Researcher: What surface does this nanobody cover on its target, the PaaX-like C-terminal domain-containing protein from Streptomyces? Here are the sequences.

Target: MVRYLRFFFEAGVDTPLWPEDMDSEYGYPCDLERLPISPALRAELARLSTWYQSSIDWEYPPNPSPWTGLEQQLFKEQAHTALESLRDELGAEWKVRDESLL

Starting nanobody: QVQLVESGGGLVQAGGSLRLSCAASGFTGRITMSRWYRQAPGKEREWVAAINYFGDKTYYADSVKGRFTISRDNAKNTVYLQMNSLKPEDTAVYYCNVPILYRDYSFKTYWGQGTQVTVSA

Modeller: It covers mostly loops. Target G12, V13 and D14 meet CDR1 and CDR3, target Y28 meets CDR1, CDR2 and the framework, and all three CDRs reach target W58, near the helix carrying target Q53 and S54. Numbering is sequential along each chain, not an antibody scheme. All structures and outcomes here are computed, and no binding has been measured.

Researcher: What does D56G do, in the binder's CDR2?

Modeller: The mutant ranks far higher than the start and becomes the best design so far. Neither residue keeps a lasting contact with the target, so the effect seems indirect. Binder E46 and W47 now engage target S24. Binder D62 trades an unfavorable approach to target D23 for a backbone hydrogen bond with target M22, while binder T109 loses its hydrogen bond to target D14. Glycine may relax the loop, and removing a negative charge may suit this acidic surface.

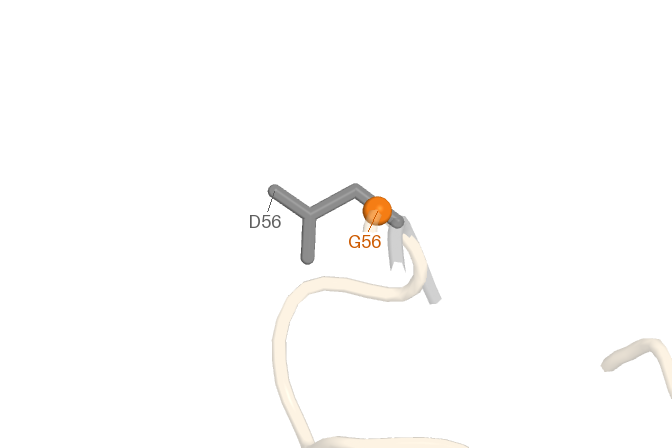
Binder substitution D56G, with no target residue near enough to draw; close-ups show the old side chain in gray, the new in orange and target residues in blue. These views use one predicted model apiece and draw its polar contacts as dashes; some don't hold up in repeat predictions, and the text doesn't count them.

Researcher: With G56 in place, what about F54H and Y59I in CDR2, plus F107Y in CDR3?

Modeller: Predicted binding is greatly reduced. Binder F54 lies against target A11 and P61, Y59 against target Y28, and F107 across target G12, V13, D14 and Q53. The mutant has no reliable placement on the target. More polar rings or the loss of aromatic stacking could be responsible, but the substitutions cannot be separated.

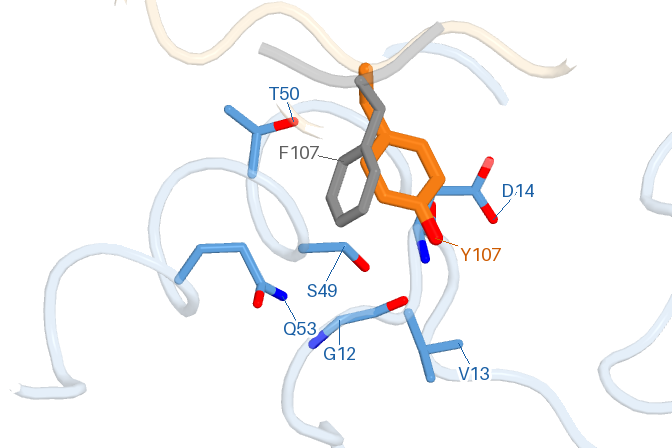
F107Y laid onto the earlier pose, beside target G12, V13, D14 and Q53.

Researcher: And M33L in CDR1, together with F54M and CDR3's Y105R?

Modeller: This scores far below the best design so far, and its binding geometry is uncertain. Binder M33 reaches target V13, W18, Y28 and P29, and Y105 covers target Q53, S54 and W58. Branched leucine may fit differently from flexible methionine, and the other substitutions each remove a flat ring.

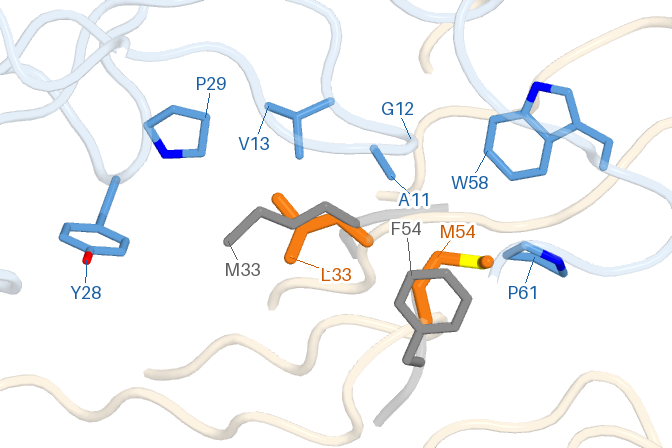
M33L and F54M, with target A11, V13, Y28, P29, W58 and P61.

Researcher: How does G55S fare alone, in CDR2?

Modeller: It ranks much lower. Glycine has no stable contact, and serine only grazes target E10, yet the interface shifts. Binder N52 gains hydrogen bonds to target E10 and A11, and R35 pairs with target D14. Meanwhile binder M33 loses its backbone bond to target G12 and its packing with target V13 and W18. In this setting, the new polar contacts apparently fail to compensate.

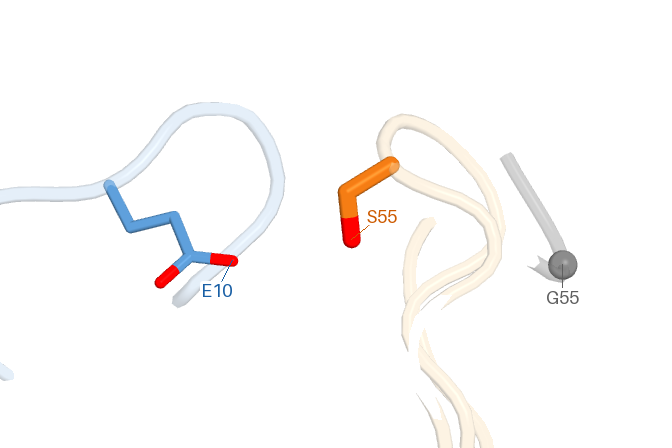
G55S near target E10, with the old binder laid onto the new pose.

Researcher: What happens with R30Y, in CDR1?

Modeller: It is predicted to impair binding severely. Arginine both leans on target W58 and hydrogen-bonds to its backbone, whereas tyrosine only leans on it. Binder framework residues Y37, R45 and E46 also lose contacts with target D31, R34 and S24. This suggests that the whole nanobody sits differently when a rigid ring replaces the long, charged chain.

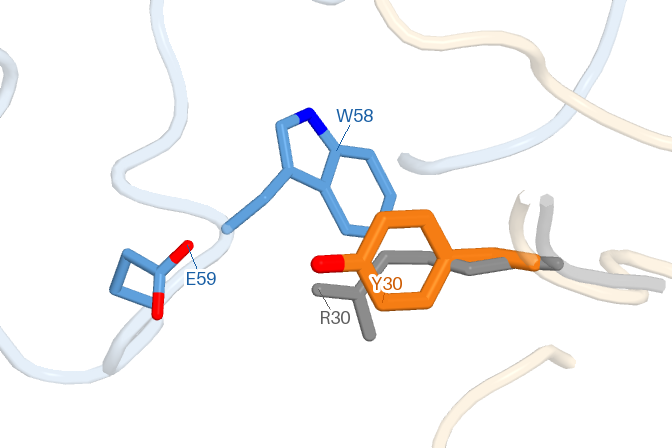
R30Y beside target W58 and E59.

Researcher: Take A50F and F54W in CDR2, with T109D in CDR3.

Modeller: Predicted affinity is far lower, with no dependable pose. Binder A50 just brushes target Y28, and T109 just brushes target D14. The larger rings may crowd the interface, and aspartate would bring a like charge toward target D14, though no single cause is isolated.

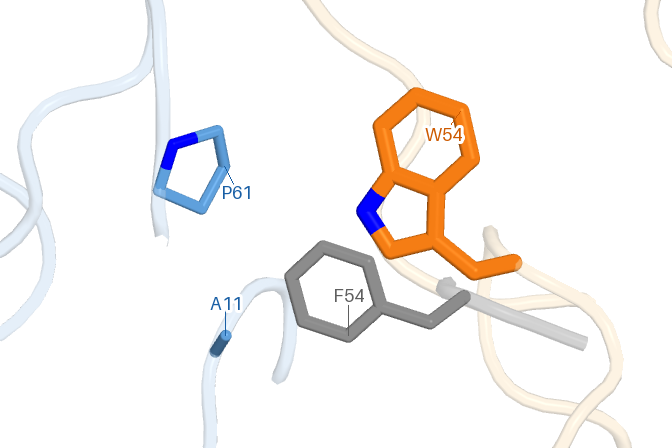
F54W laid onto the earlier pose, near target A11 and P61.

Researcher: What about N52S in CDR2, combined with F54L and Y105R?

Modeller: The combination ranks far lower and cannot be placed with confidence. Binder N52 has only a glancing contact with target E10. Binder F54 and Y105 offer broad faces near target P61 and W58, respectively, which leucine and arginine may not reproduce.

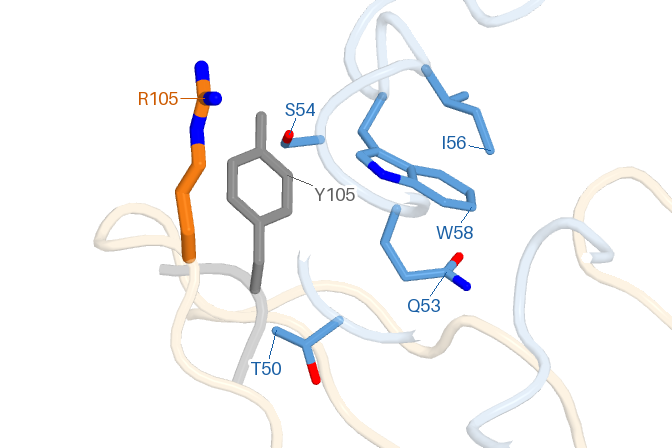
Y105R among target T50, Q53, S54, I56 and W58.

Researcher: And R35W in CDR1, with A50L and Y105N?

Modeller: Predicted binding is sharply reduced, and the pose is unresolved. Binder R35 rests against target P29, and tryptophan replaces its charge with rigid bulk. Leucine needs more room than alanine beside target Y28, while asparagine is probably too short to cover target Q53, S54 and W58 as tyrosine does. Any of these could contribute.

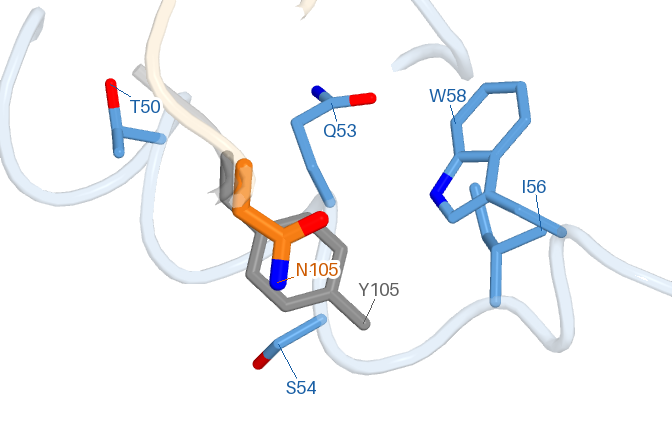
Y105N laid onto the earlier pose, near target Q53, S54 and W58.

Researcher: What comes of N52L and G55S, with P99K in CDR3?

Modeller: This mutant ranks higher and becomes the best design so far, with all three carried forward alongside G56. Where asparagine skims target E10, leucine nestles against target E10, V13 and W18. Proline has no persistent contact, but lysine forms a salt bridge with target D14. Binder F54 also reaches target W58.

There are costs. Binder R30 loses its hydrogen bond to target W58, and M33 loses its backbone bond to target G12 and its contact with target W18. S55 still only grazes target E10, and it ranks much lower alone. The new hydrophobic packing and charge pair are therefore the likelier sources of the gain, though neither is isolated.

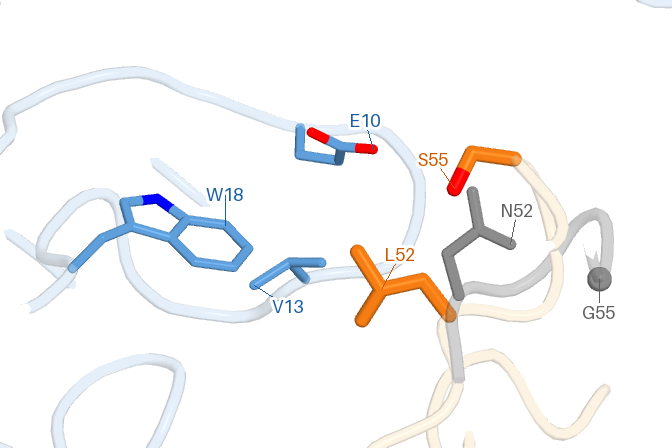
N52L and G55S, with target E10, V13 and W18.

Researcher: From there, what do R30M, K99R and CDR3's L101F do?

Modeller: The mutant scores below the best design so far. Methionine still touches target W58, arginine keeps the salt bridge to target D14, and phenylalanine meets target Q53 and W58 as leucine does. With the same partners throughout, the contacts do not explain the drop.

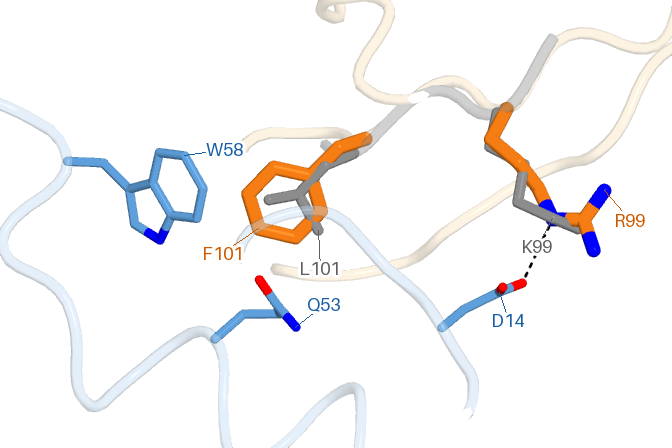
L101F and K99R, with target D14, Q53 and W58.

Researcher: How about R35G, S55A and L101M?

Modeller: Together they are predicted to impair binding greatly, and no trustworthy pose emerges. In the best design so far, binder R35 hydrogen-bonds to the backbone of target P29 and forms a salt bridge with target D31. Glycine can supply neither side-chain interaction. That is a plausible cause, although the changes beside target E10 and W58 may also matter.

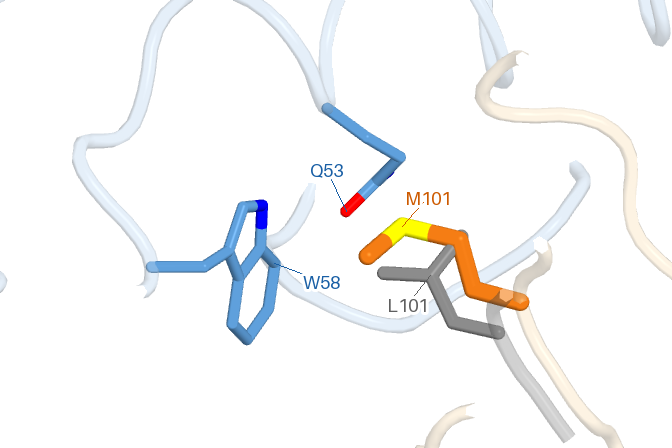
L101M laid onto the earlier pose, near target Q53 and W58.

Researcher: What is the result for L52F, F54I and F107Y?

Modeller: Predicted affinity is much lower. Binder F52 keeps target V13 and W18 but leaves E10 for target Y28 and P29. Binder I54 keeps target A11 and W58 but loses target I56 and P61. Binder Y107 retains its packing and adds hydrogen bonds to the backbone of target G12 and V13. Elsewhere, binder Y59 gains target M22 and W47 loses its bond to target S24. The added hydrogen bonds evidently do not offset what may be a poorer fit in CDR2.

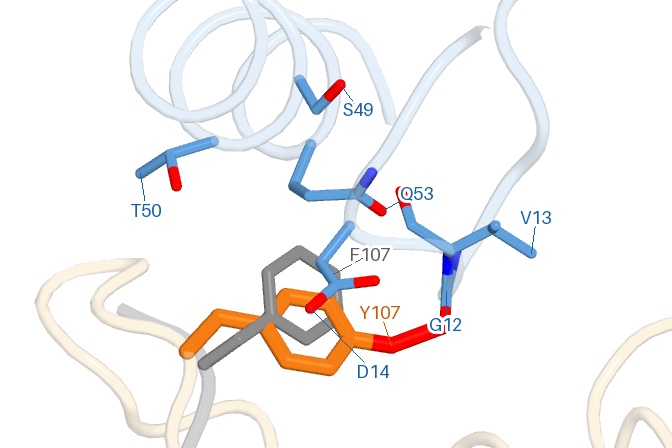
F107Y beside target G12, V13, D14 and Q53.

Researcher: And T32Y in CDR1, with R35Y and L52I?

Modeller: This ranks far lower, with no convincing placement. Binder T32 sits against target G12 and hydrogen-bonds to its backbone, a close approach that may not accommodate tyrosine. Binder Y35 cannot form the salt bridge with target D31, while isoleucine is a milder change beside target V13 and W18.

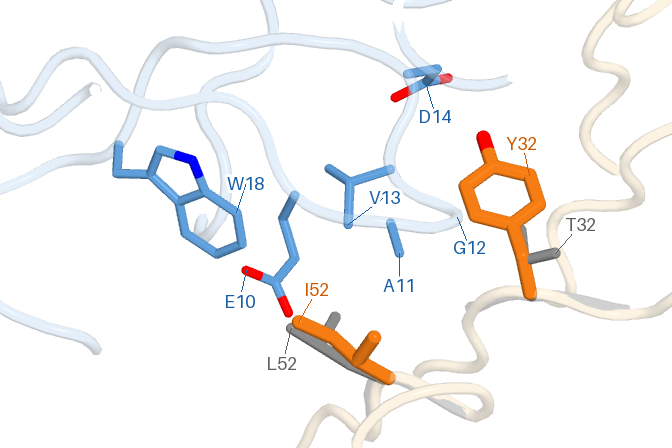
L52I and T32Y, with target E10, G12, V13 and W18.

Researcher: What about R35F, S55R and K99D?

Modeller: It scores far below the best design so far, and its orientation is unsettled. The substitutions remove the positive partners of target D31 and D14, and put a negative charge near the latter. Arginine near target E10 looks complementary, but does not rescue the combination.

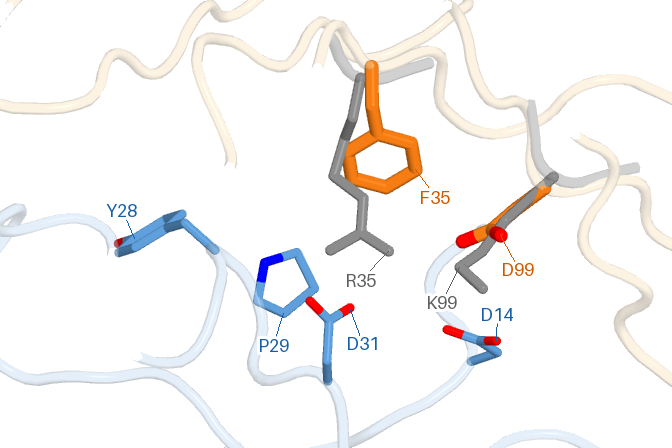
R35F and K99D laid onto the earlier pose, near target D14, Y28, P29 and D31.

Researcher: How does L52I behave alone?

Modeller: Predicted binding is essentially unchanged, and leucine stays. Isoleucine meets the same target residues, E10, V13 and W18, even though binder D62 moves from target M22 toward D23 and W47 loses its bond to target S24. Either aliphatic shape seems acceptable, which points to T32Y or R35Y as the problem in the mutant combining them with L52I.

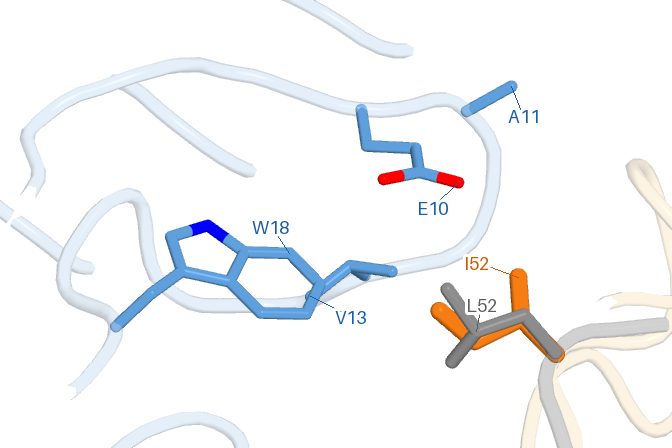
L52I against target E10, A11, V13 and W18.

Researcher: And S55T alone?

Modeller: It ranks about level with the best design so far, so serine stays. Both residues have only marginal contact with target E10, and the extra methyl group appears to matter little.

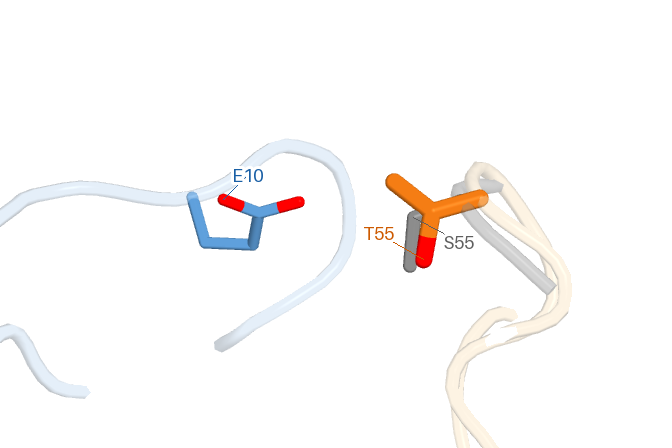
S55T beside target E10.

Researcher: What do T32M, K99G and L101F do?

Modeller: Predicted binding is strongly reduced. Binder M32 touches target G12 and W58 but lacks threonine's hydrogen bond, G99 gives up the salt bridge with target D14, and F101 keeps leucine's partners. Binder F107 also loses target Q53, W47 loses its bond to target S24, and D62 shifts toward the like-charged target D23. Losing the polar anchors probably contributes, though their shares are unknown.

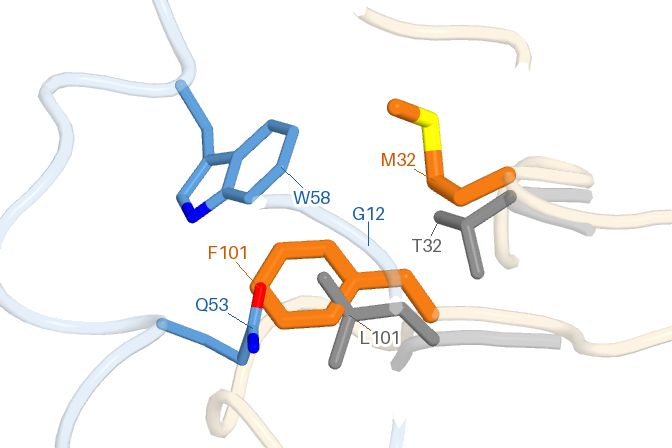
L101F and T32M, with target G12, Q53 and W58.

Researcher: Which design is best overall?

Modeller: The one carrying N52L, G55S, D56G and P99K. It ranks far higher than the start, and its interface is predicted with confidence.

Final nanobody: QVQLVESGGGLVQAGGSLRLSCAASGFTGRITMSRWYRQAPGKEREWVAAILYFSGKTYYADSVKGRFTISRDNAKNTVYLQMNSLKPEDTAVYYCNVKILYRDYSFKTYWGQGTQVTVSA

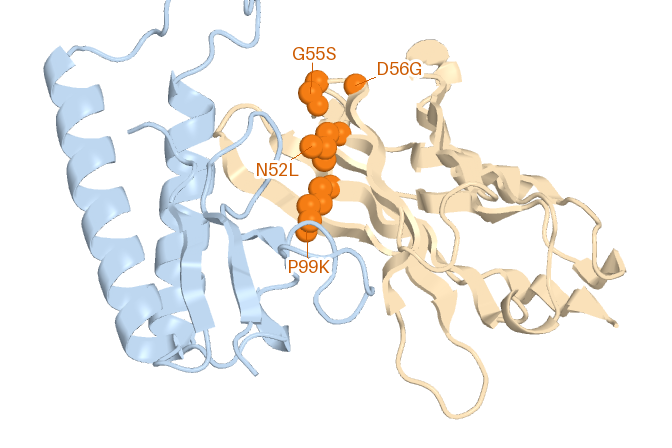
The final complex, with the target pale blue, the binder pale orange and side chains that differ from the start as orange spheres.

Researcher: So what does this target want from a binder?

Modeller: The predictions favor positive side chains facing its aspartates: binder R35 at target D31 and K99 at target D14. They favor leucine or isoleucine at binder position 52, against target V13 and W18, and a small hydrogen-bonding residue, binder T32, at target G12. Binder R30, F54, L101 and Y105 surround target W58, while F107 covers target G12 to D14. Binder M33, W47 and Y59 cover the stretch around target Y28 and P29. At binder position 56, glycine is preferred to aspartate despite making no steady contact. Serine or threonine is tolerated at 55 once L52 and K99 are present.

The predictions argue against tyrosine at binder position 30, removing either salt bridge, adding bulk at 32 or 50, and replacing the rings at 54, 105 and 107. Apart from R30Y, those warnings come from combined substitutions, so they are less certain for any one position.